Q: Which surface does this antibody Fv cover on its target, an archaeal translation initiation factor 5A-like N-terminal domain-containing protein?

Target: MKKSAKEIKKDDEILVAGKKCKVLGIEISDIGKHGKSKVRLELLTPENEKLVIIRPDDYPFEVV

Starting Fv: VH: EVQLVQSGAEVKKPGASVKVSCKASGYTFTFQIIHWVRQAPGQGLEWIGYIDLGNGGTTYRRKFQGRVTMTADTSTSTVYMELSSLRSEDTAVYYCARIDVLLSDFPFLHYWGQGTLVTVSS VL: DVQVTQSPSSLSASVGDRVTITCRSSQSLQYSSDFNLLSWYLHKPGKAPQLLIYEASTRASGVPDRFSGSGSGTDFTLTISSLQPEDFATYYCQQALSLPLTFGQGTKVEIK

Predicted starting complex, target first:
Amino acid sequence: MKKSAKEIKKDDEILVAGKKCKVLGIEISDIGKHGKSKVRLELLTPENEKLVIIRPDDYPFEVV
Amino acid sequence: EVQLVQSGAEVKKPGASVKVSCKASGYTFTFQIIHWVRQAPGQGLEWIGYIDLGNGGTTYRRKFQGRVTMTADTSTSTVYMELSSLRSEDTAVYYCARIDVLLSDFPFLHYWGQGTLVTVSS
Amino acid sequence: DVQVTQSPSSLSASVGDRVTITCRSSQSLQYSSDFNLLSWYLHKPGKAPQLLIYEASTRASGVPDRFSGSGSGTDFTLTISSLQPEDFATYYCQQALSLPLTFGQGTKVEIK
Repeated sequence: MKKSAKEIKKDDEILVAGKKCKVLGIEISDIGKHGKSKVRLELLTPENEKLVIIRPDDYPFEVV
Repeated sequence: EVQLVQSGAEVKKPGASVKVSCKASGYTFTFQIIHWVRQAPGQGLEWIGYIDLGNGGTTYRRKFQGRVTMTADTSTSTVYMELSSLRSEDTAVYYCARIDVLLSDFPFLHYWGQGTLVTVSS
Repeated sequence: DVQVTQSPSSLSASVGDRVTITCRSSQSLQYSSDFNLLSWYLHKPGKAPQLLIYEASTRASGVPDRFSGSGSGTDFTLTISSLQPEDFATYYCQQALSLPLTFGQGTKVEIK
């Protein structure tokens, strides 16, 4: 199932580069030049490492 | 700082093989997807294939299927591209390039190695 | 395979000129809503290609703001608002929708 970045919630599991990552935290920027905000996601990788990614708020994720 | 450092120039005869290395530094190795692109003299950029370092999966452009092999050595953070049965038209500069998973999963090639000239001549 | 074609193949320009390069794709590169899977690169002989624009309009880190990308679907444009001496190079568009990844034939920007 697909969700945009702004629809992602804590504890969702999403694919990043083909790897299942658990969402630990979400921060949405209100900088919307051209009508788009940015979403900062803090993730837990399968290796139990923290990874921080940034995507446009309409970025499509695969939720598993 | 992300860097891709490639092995040095090679001169080969037709029918030989060449193995080009690309040492990646920066992010976690398993999140890297490394593409290979070449440019023959006077030609544009030509995609060869990629290796996904998270699962070892490879995909090659059809024209190279059977002649190219991409591998990785996780202990040295190095990927390799081997091209066999070399012909004169394989003379090119070979680049490794990678995506930036922090910004996108789509294959926009944010980082490039310095290139490796492979010359195939008699 | 998805093909991308650039226009023009070459152009001559002076420092300070506005330069426009177009890229046309054989298929729509729109992946979803506002997502277009096209990138632009600058390439000089003896150097690695440099990513300028990704997702059709997003400037890569460290790229000067005189470079901008626009377009959607099948038609895309790279604009250099005021050409600088270091901008004389060959420019390539690349589609990222499907494999094989394909590049335009290149546009050589030369000093007039």

A: It covers several strands and adjoining loops. The heavy chain meets a hydrophobic patch around V16 and L51, bordered by K19 and R55, while the light chain lies over Y59 and P60. All structures and binding effects here are computed predictions, not laboratory measurements. Antibody residues carry H: or L:, target residues have no prefix, and numbering is sequential along each chain.

Q: What does H:D105->P do in CDR-H3?

A: It is predicted to weaken binding. The aspartate touches V16, forms a salt bridge with R55, and hydrogen-bonds to A17 and, through its backbone, Y59. The proline design cannot be placed reliably, perhaps because proline constrains the loop and lacks a backbone NH.

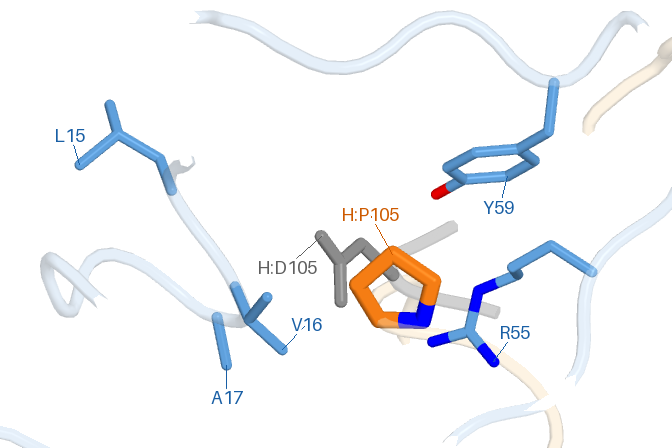
H:D105->P, with the old side chain gray, the new one orange, and target residues including V16, A17, R55 and Y59 blue. Throughout, dashed lines are the polar contacts of just the one model drawn; the description keeps to bonds found in a majority of the models.

Q: And H:L102->R, in the same loop?

A: Predicted affinity increases, making this design the parent sequence. Arginine gives up leucine's contact with L51 but keeps the backbone hydrogen bonds to I54 and R55. Elsewhere, H:T30 bonds to E47 and L:D34 no longer sits near the like-charged D58, so the benefit may be indirect.

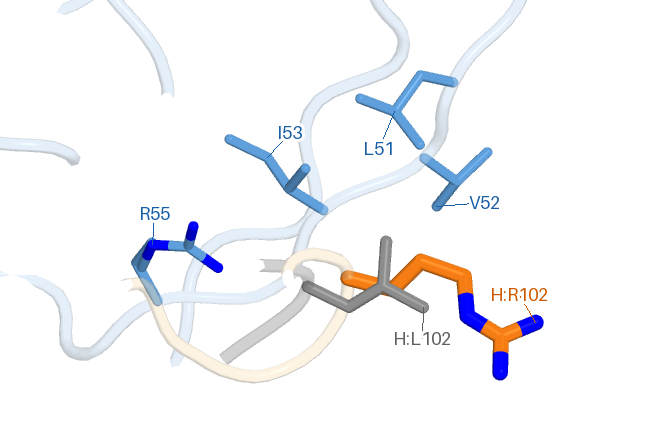
H:L102->R near L51, I53 and R55.

Q: How about L:S33->D with L:F35->I in CDR-L1?

A: The pair is predicted to impair binding. Serine only grazes D58, and aspartate finds no lasting partner. Isoleucine rests on Y59 and P60, whereas phenylalanine meets P56. The heavy chain also loses hydrogen bonds to E47 and I54, but neither mutation can be blamed alone.

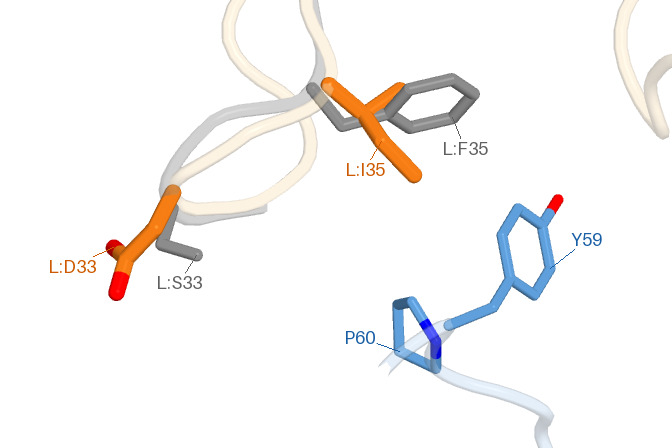
L:S33->D and L:F35->I near Y59 and P60, with the old binder overlaid on the new pose.

Q: What follows from H:I33->F in CDR-H1?

A: It is predicted to strengthen binding and joins the parent sequence. Isoleucine makes no consistent contact, while phenylalanine lies against A17 and K19. The larger ring plausibly reaches the nonpolar surface of alanine's methyl group and lysine's hydrocarbon stem.

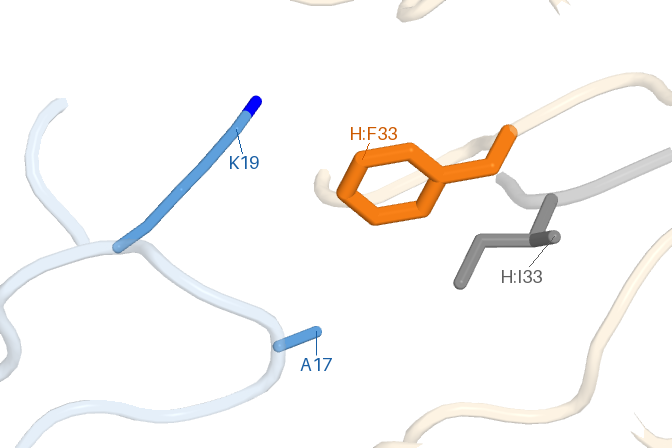
H:I33->F beside A17 and K19.

Q: What about H:T30->K with H:F33->I?

A: Predicted affinity decreases sharply. In the parent sequence, threonine hydrogen-bonds to E49 and phenylalanine covers A17 and K19, but this design has no dependable binding geometry. Earlier designs dock with isoleucine at H:33, which suggests that the lysine contributes.

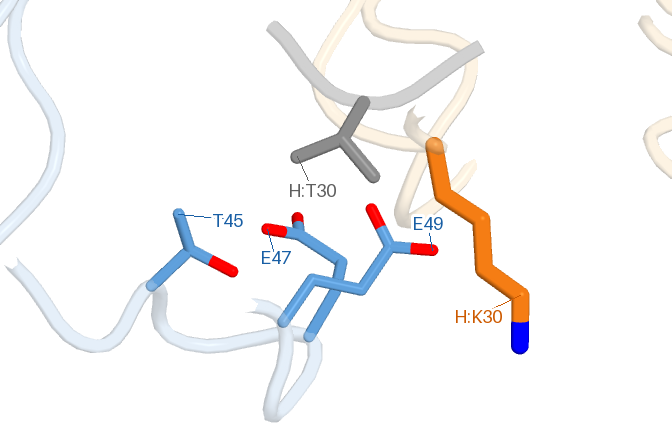
H:T30->K near T45, E47 and E49.

Q: And H:T30->Y together with L:S32->Y?

A: Predicted affinity is essentially unchanged, so the parent sequence stays. H:Y30 trades the E49 bond for a backbone bond to K19 and packing against K19, P46 and E47. L:Y32 contacts P60, which serine only brushes, and hydrogen-bonds to K2. The added contacts bring no evident net benefit.

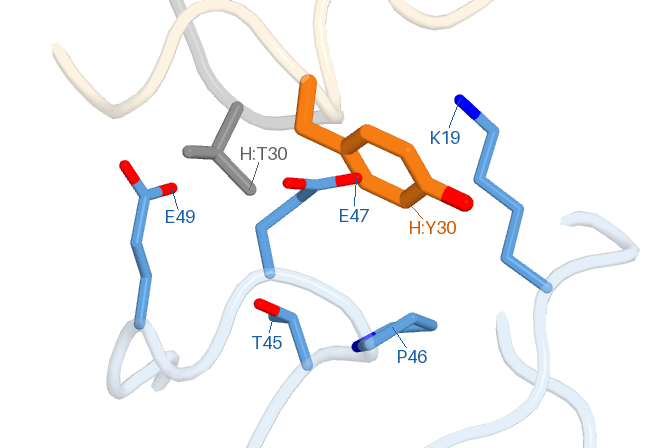
H:T30->Y among K19, P46, E47 and E49.

Q: What happens with H:F29->S and H:D105->T?

A: Together they are predicted to improve binding, and both enter the parent sequence. Serine hydrogen-bonds to E49, where phenylalanine has no stable contact. Threonine gives up the R55 salt bridge but still touches V16, and its backbone bonds to A17 and Y59. H:T30 also gains a backbone bond to E49. Small polar residues may fit these sites better, though their separate contributions are unknown.

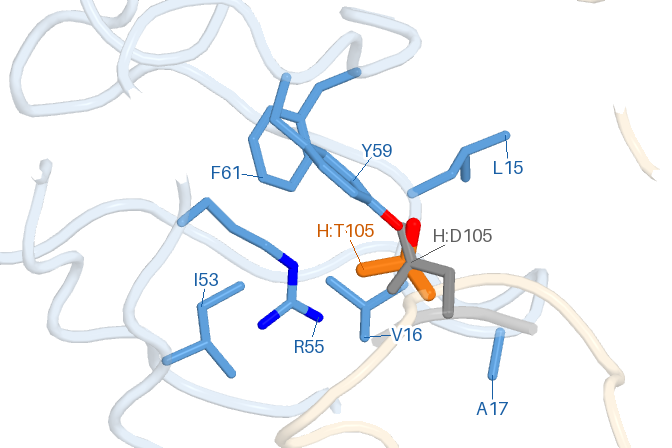
H:D105->T near V16, A17, R55 and Y59.

Q: How does L:E55->Y in CDR-L2 fare?

A: It is predicted to weaken binding greatly. Glutamate both lies against Y59 and hydrogen-bonds to it, while tyrosine hardly reaches it. A carboxylate probably suits the Y59 hydroxyl better than a bulky ring does. Some heavy-chain packing on V16, K19 and C21 also disappears.

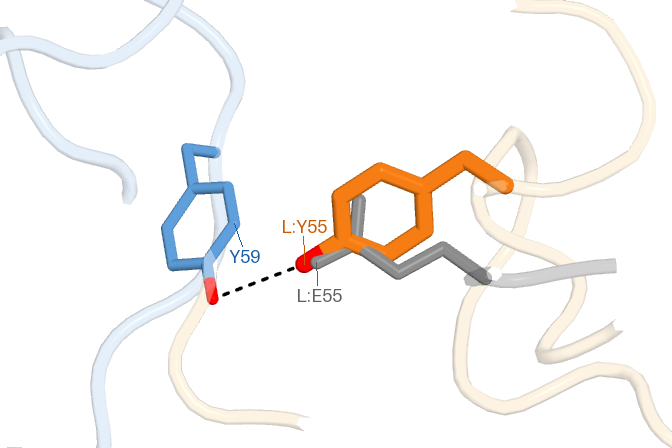
L:E55->Y beside Y59.

Q: What does L:S32->L do?

A: Predicted affinity decreases steeply. Serine and leucine both sit against P60, so the contacts do not explain the loss.

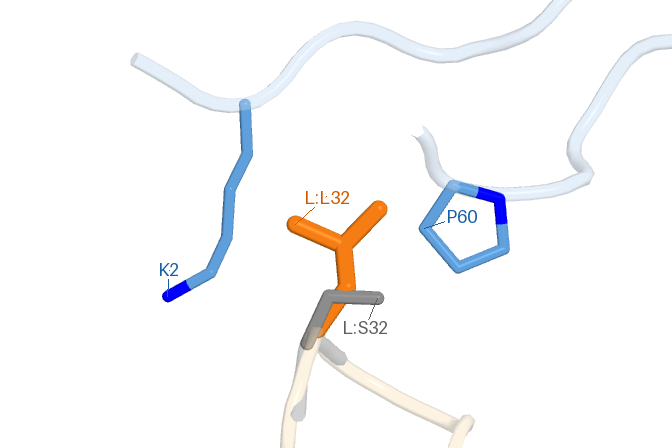
L:S32->L near K2 and P60.

Q: And H:S29->K in CDR-H1?

A: This mutation is predicted to impair binding. Lysine loses serine's hydrogen bond to E49 and finds no steady partner, despite that residue's opposite charge. The H:T30 backbone bond to E49 goes too, suggesting that close fit matters more here than charge.

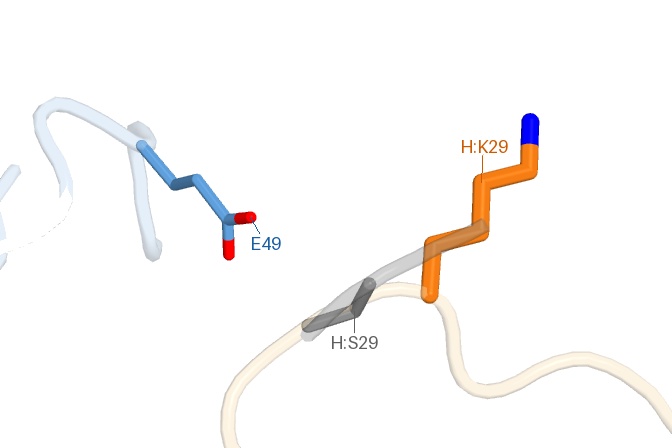
H:S29->K beside E49.

Q: What about H:T105->P with L:F35->L?

A: A large decrease in affinity is predicted. Proline keeps the V16 contact and A17 bond and touches Y59, but loses the backbone bond to Y59, consistent with its missing NH. Leucine, like phenylalanine, covers Y59 and P60. H:F106 also leaves Y59 and L:Y31 loses its bond to the E62 backbone. Either mutation could be responsible.

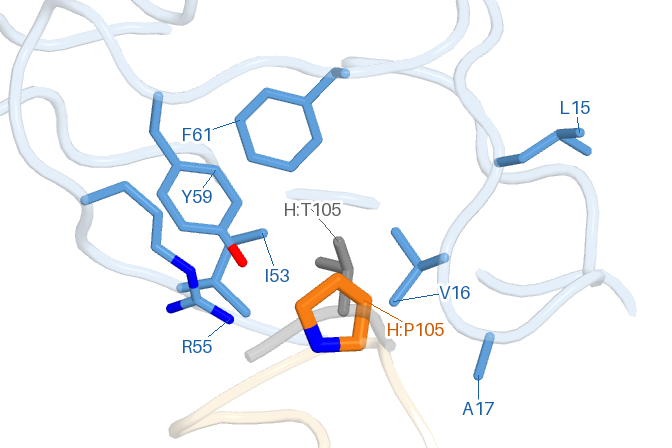
H:T105->P near V16, A17, R55 and Y59.

Q: How does H:D52->W in CDR-H2 compare?

A: Predicted affinity stays about level, and the parent sequence is retained. Aspartate forms a salt bridge with K19, whereas tryptophan spreads over K19, P46 and E47 and hydrogen-bonds to E47. The broader contact seems to offset the lost charge pair.

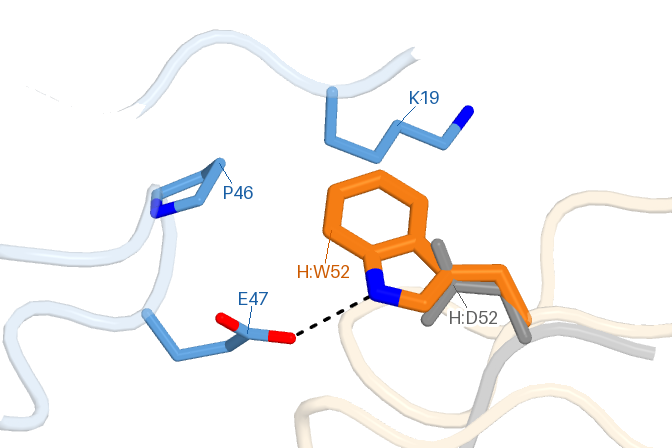
H:D52->W beside K19, P46 and E47.

Q: What is the effect of L:S32->K?

A: It is predicted to weaken binding. Lysine preserves serine's contact with P60. Its positive charge might be unwelcome near K2 and K3, but no change in contacts establishes that.

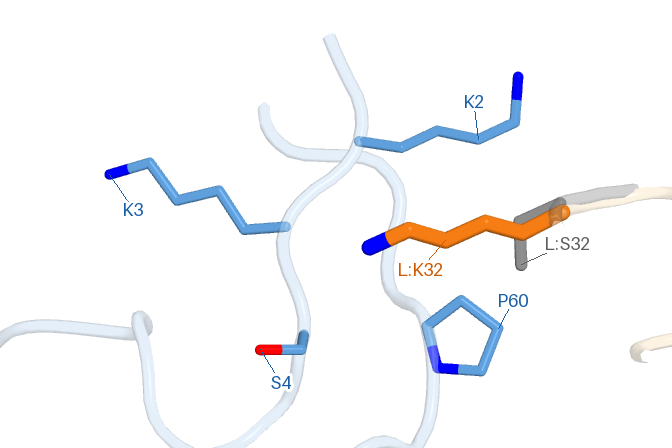
L:S32->K near K2, K3, S4 and P60.

Q: And H:F33->Y combined with H:T105->W?

A: The combination is predicted to impair binding severely. In the parent sequence, phenylalanine meets A17 and K19 while threonine nestles among V16, A17 and Y59. No reliable arrangement emerges for this design. Tryptophan may overfill its site, though the tyrosine hydroxyl could also interfere.

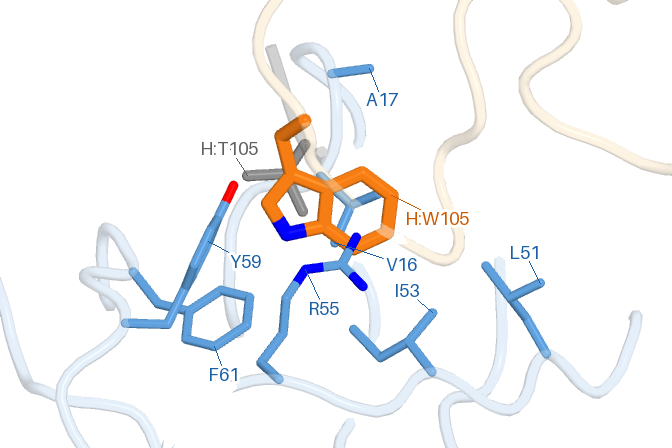
H:T105->W among V16, A17, R55 and Y59.

Q: What happens with L:S32->W?

A: Predicted affinity decreases markedly, although tryptophan keeps the P60 contact and adds K2 and K3. The contacts offer no clear cause. Bulk alone is a doubtful explanation, since tyrosine is tolerated here alongside H:T30->Y in an earlier parent sequence.

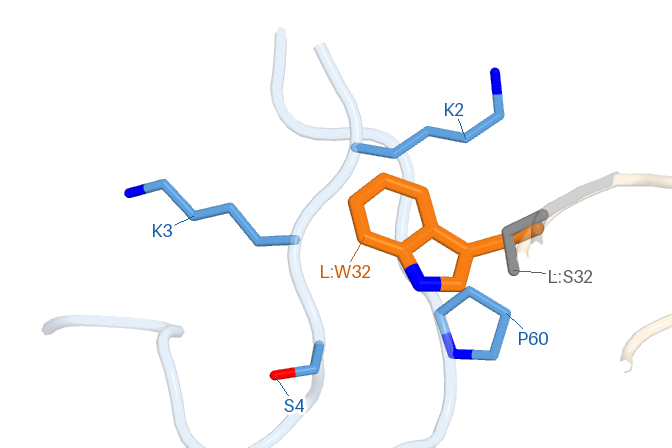
L:S32->W near K2, K3, S4 and P60.

Q: How about L:F35->E?

A: It is predicted to weaken binding substantially. Glutamate keeps the P60 contact but loses phenylalanine's packing on Y59. H:F106 also leaves Y59, L:E55 loses its hydrogen bond there, and L:D34 comes close to D58. An acid probably suits this ring-lined surface poorly.

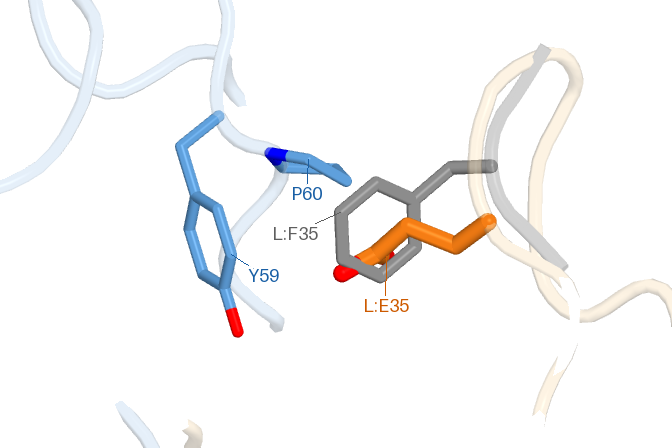
L:F35->E beside Y59 and P60.

Q: What does H:S104->W do in CDR-H3?

A: It is predicted to impair binding strongly. Serine's hydrogen bond to Y59 gives way to tryptophan packing, and L:E55 loses both its bond and its packing there. Although H:T105 gains a hydrogen bond to Y59, the large ring appears to disrupt a polar network shared by both chains.

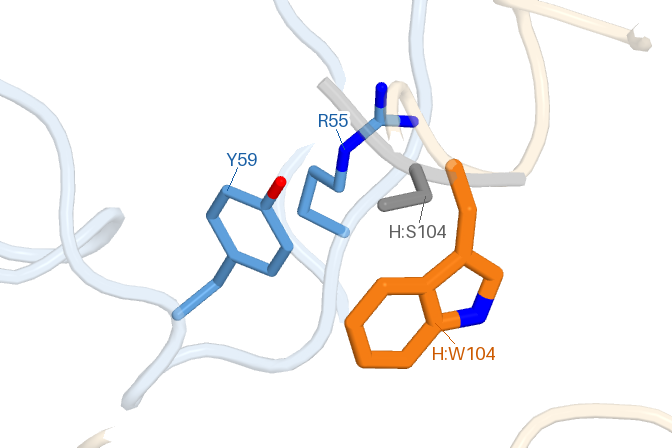
H:S104->W near R55 and Y59.

Q: Which design is best overall?

A: The one carrying H:F29->S, H:I33->F, H:L102->R and H:D105->T. Its predicted affinity is far above that of the starting Fv, and its interface is modelled with confidence.

Sequence: VH: EVQLVQSGAEVKKPGASVKVSCKASGYTSTFQFIHWVRQAPGQGLEWIGYIDLGNGGTTYRRKFQGRVTMTADTSTSTVYMELSSLRSEDTAVYYCARIDVRLSTFPFLHYWGQGTLVTVSS VL: DVQVTQSPSSLSASVGDRVTITCRSSQSLQYSSDFNLLSWYLHKPGKAPQLLIYEASTRASGVPDRFSGSGSGTDFTLTISSLQPEDFATYYCQQALSLPLTFGQGTKVEIK

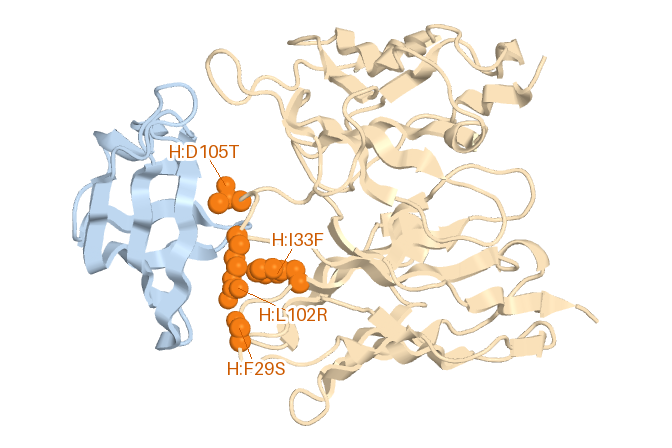
The whole complex, with the target pale blue, the binder pale orange, and side chains that differ from the start as orange spheres.

Q: What does this target want from a binder?

A: The predictions favor aromatic rings on its nonpolar surfaces: H:F31 over V16, C21 and L51, H:F33 against A17 and K19, and L:F35 on Y59 and P60. Y59 draws both chains together, with H:F106 packing against it and hydrogen bonds coming from the small H:S104, the acidic L:E55 and the H:T105 backbone.

At the edges, they favor short hydroxyl side chains at H:29 and H:30 facing E49, and serine at L:32 beside P60. Arginine is preferred to leucine at H:102, although it meets R55 through its backbone, and H:52 accepts either aspartate or tryptophan.

They argue against proline at H:105, lysine at H:29 or H:30, and leucine, lysine or tryptophan at L:32. Around Y59, they disfavor replacing polar partners with large rings or putting an acid at L:35. Extra contacts alone do not ensure higher predicted affinity.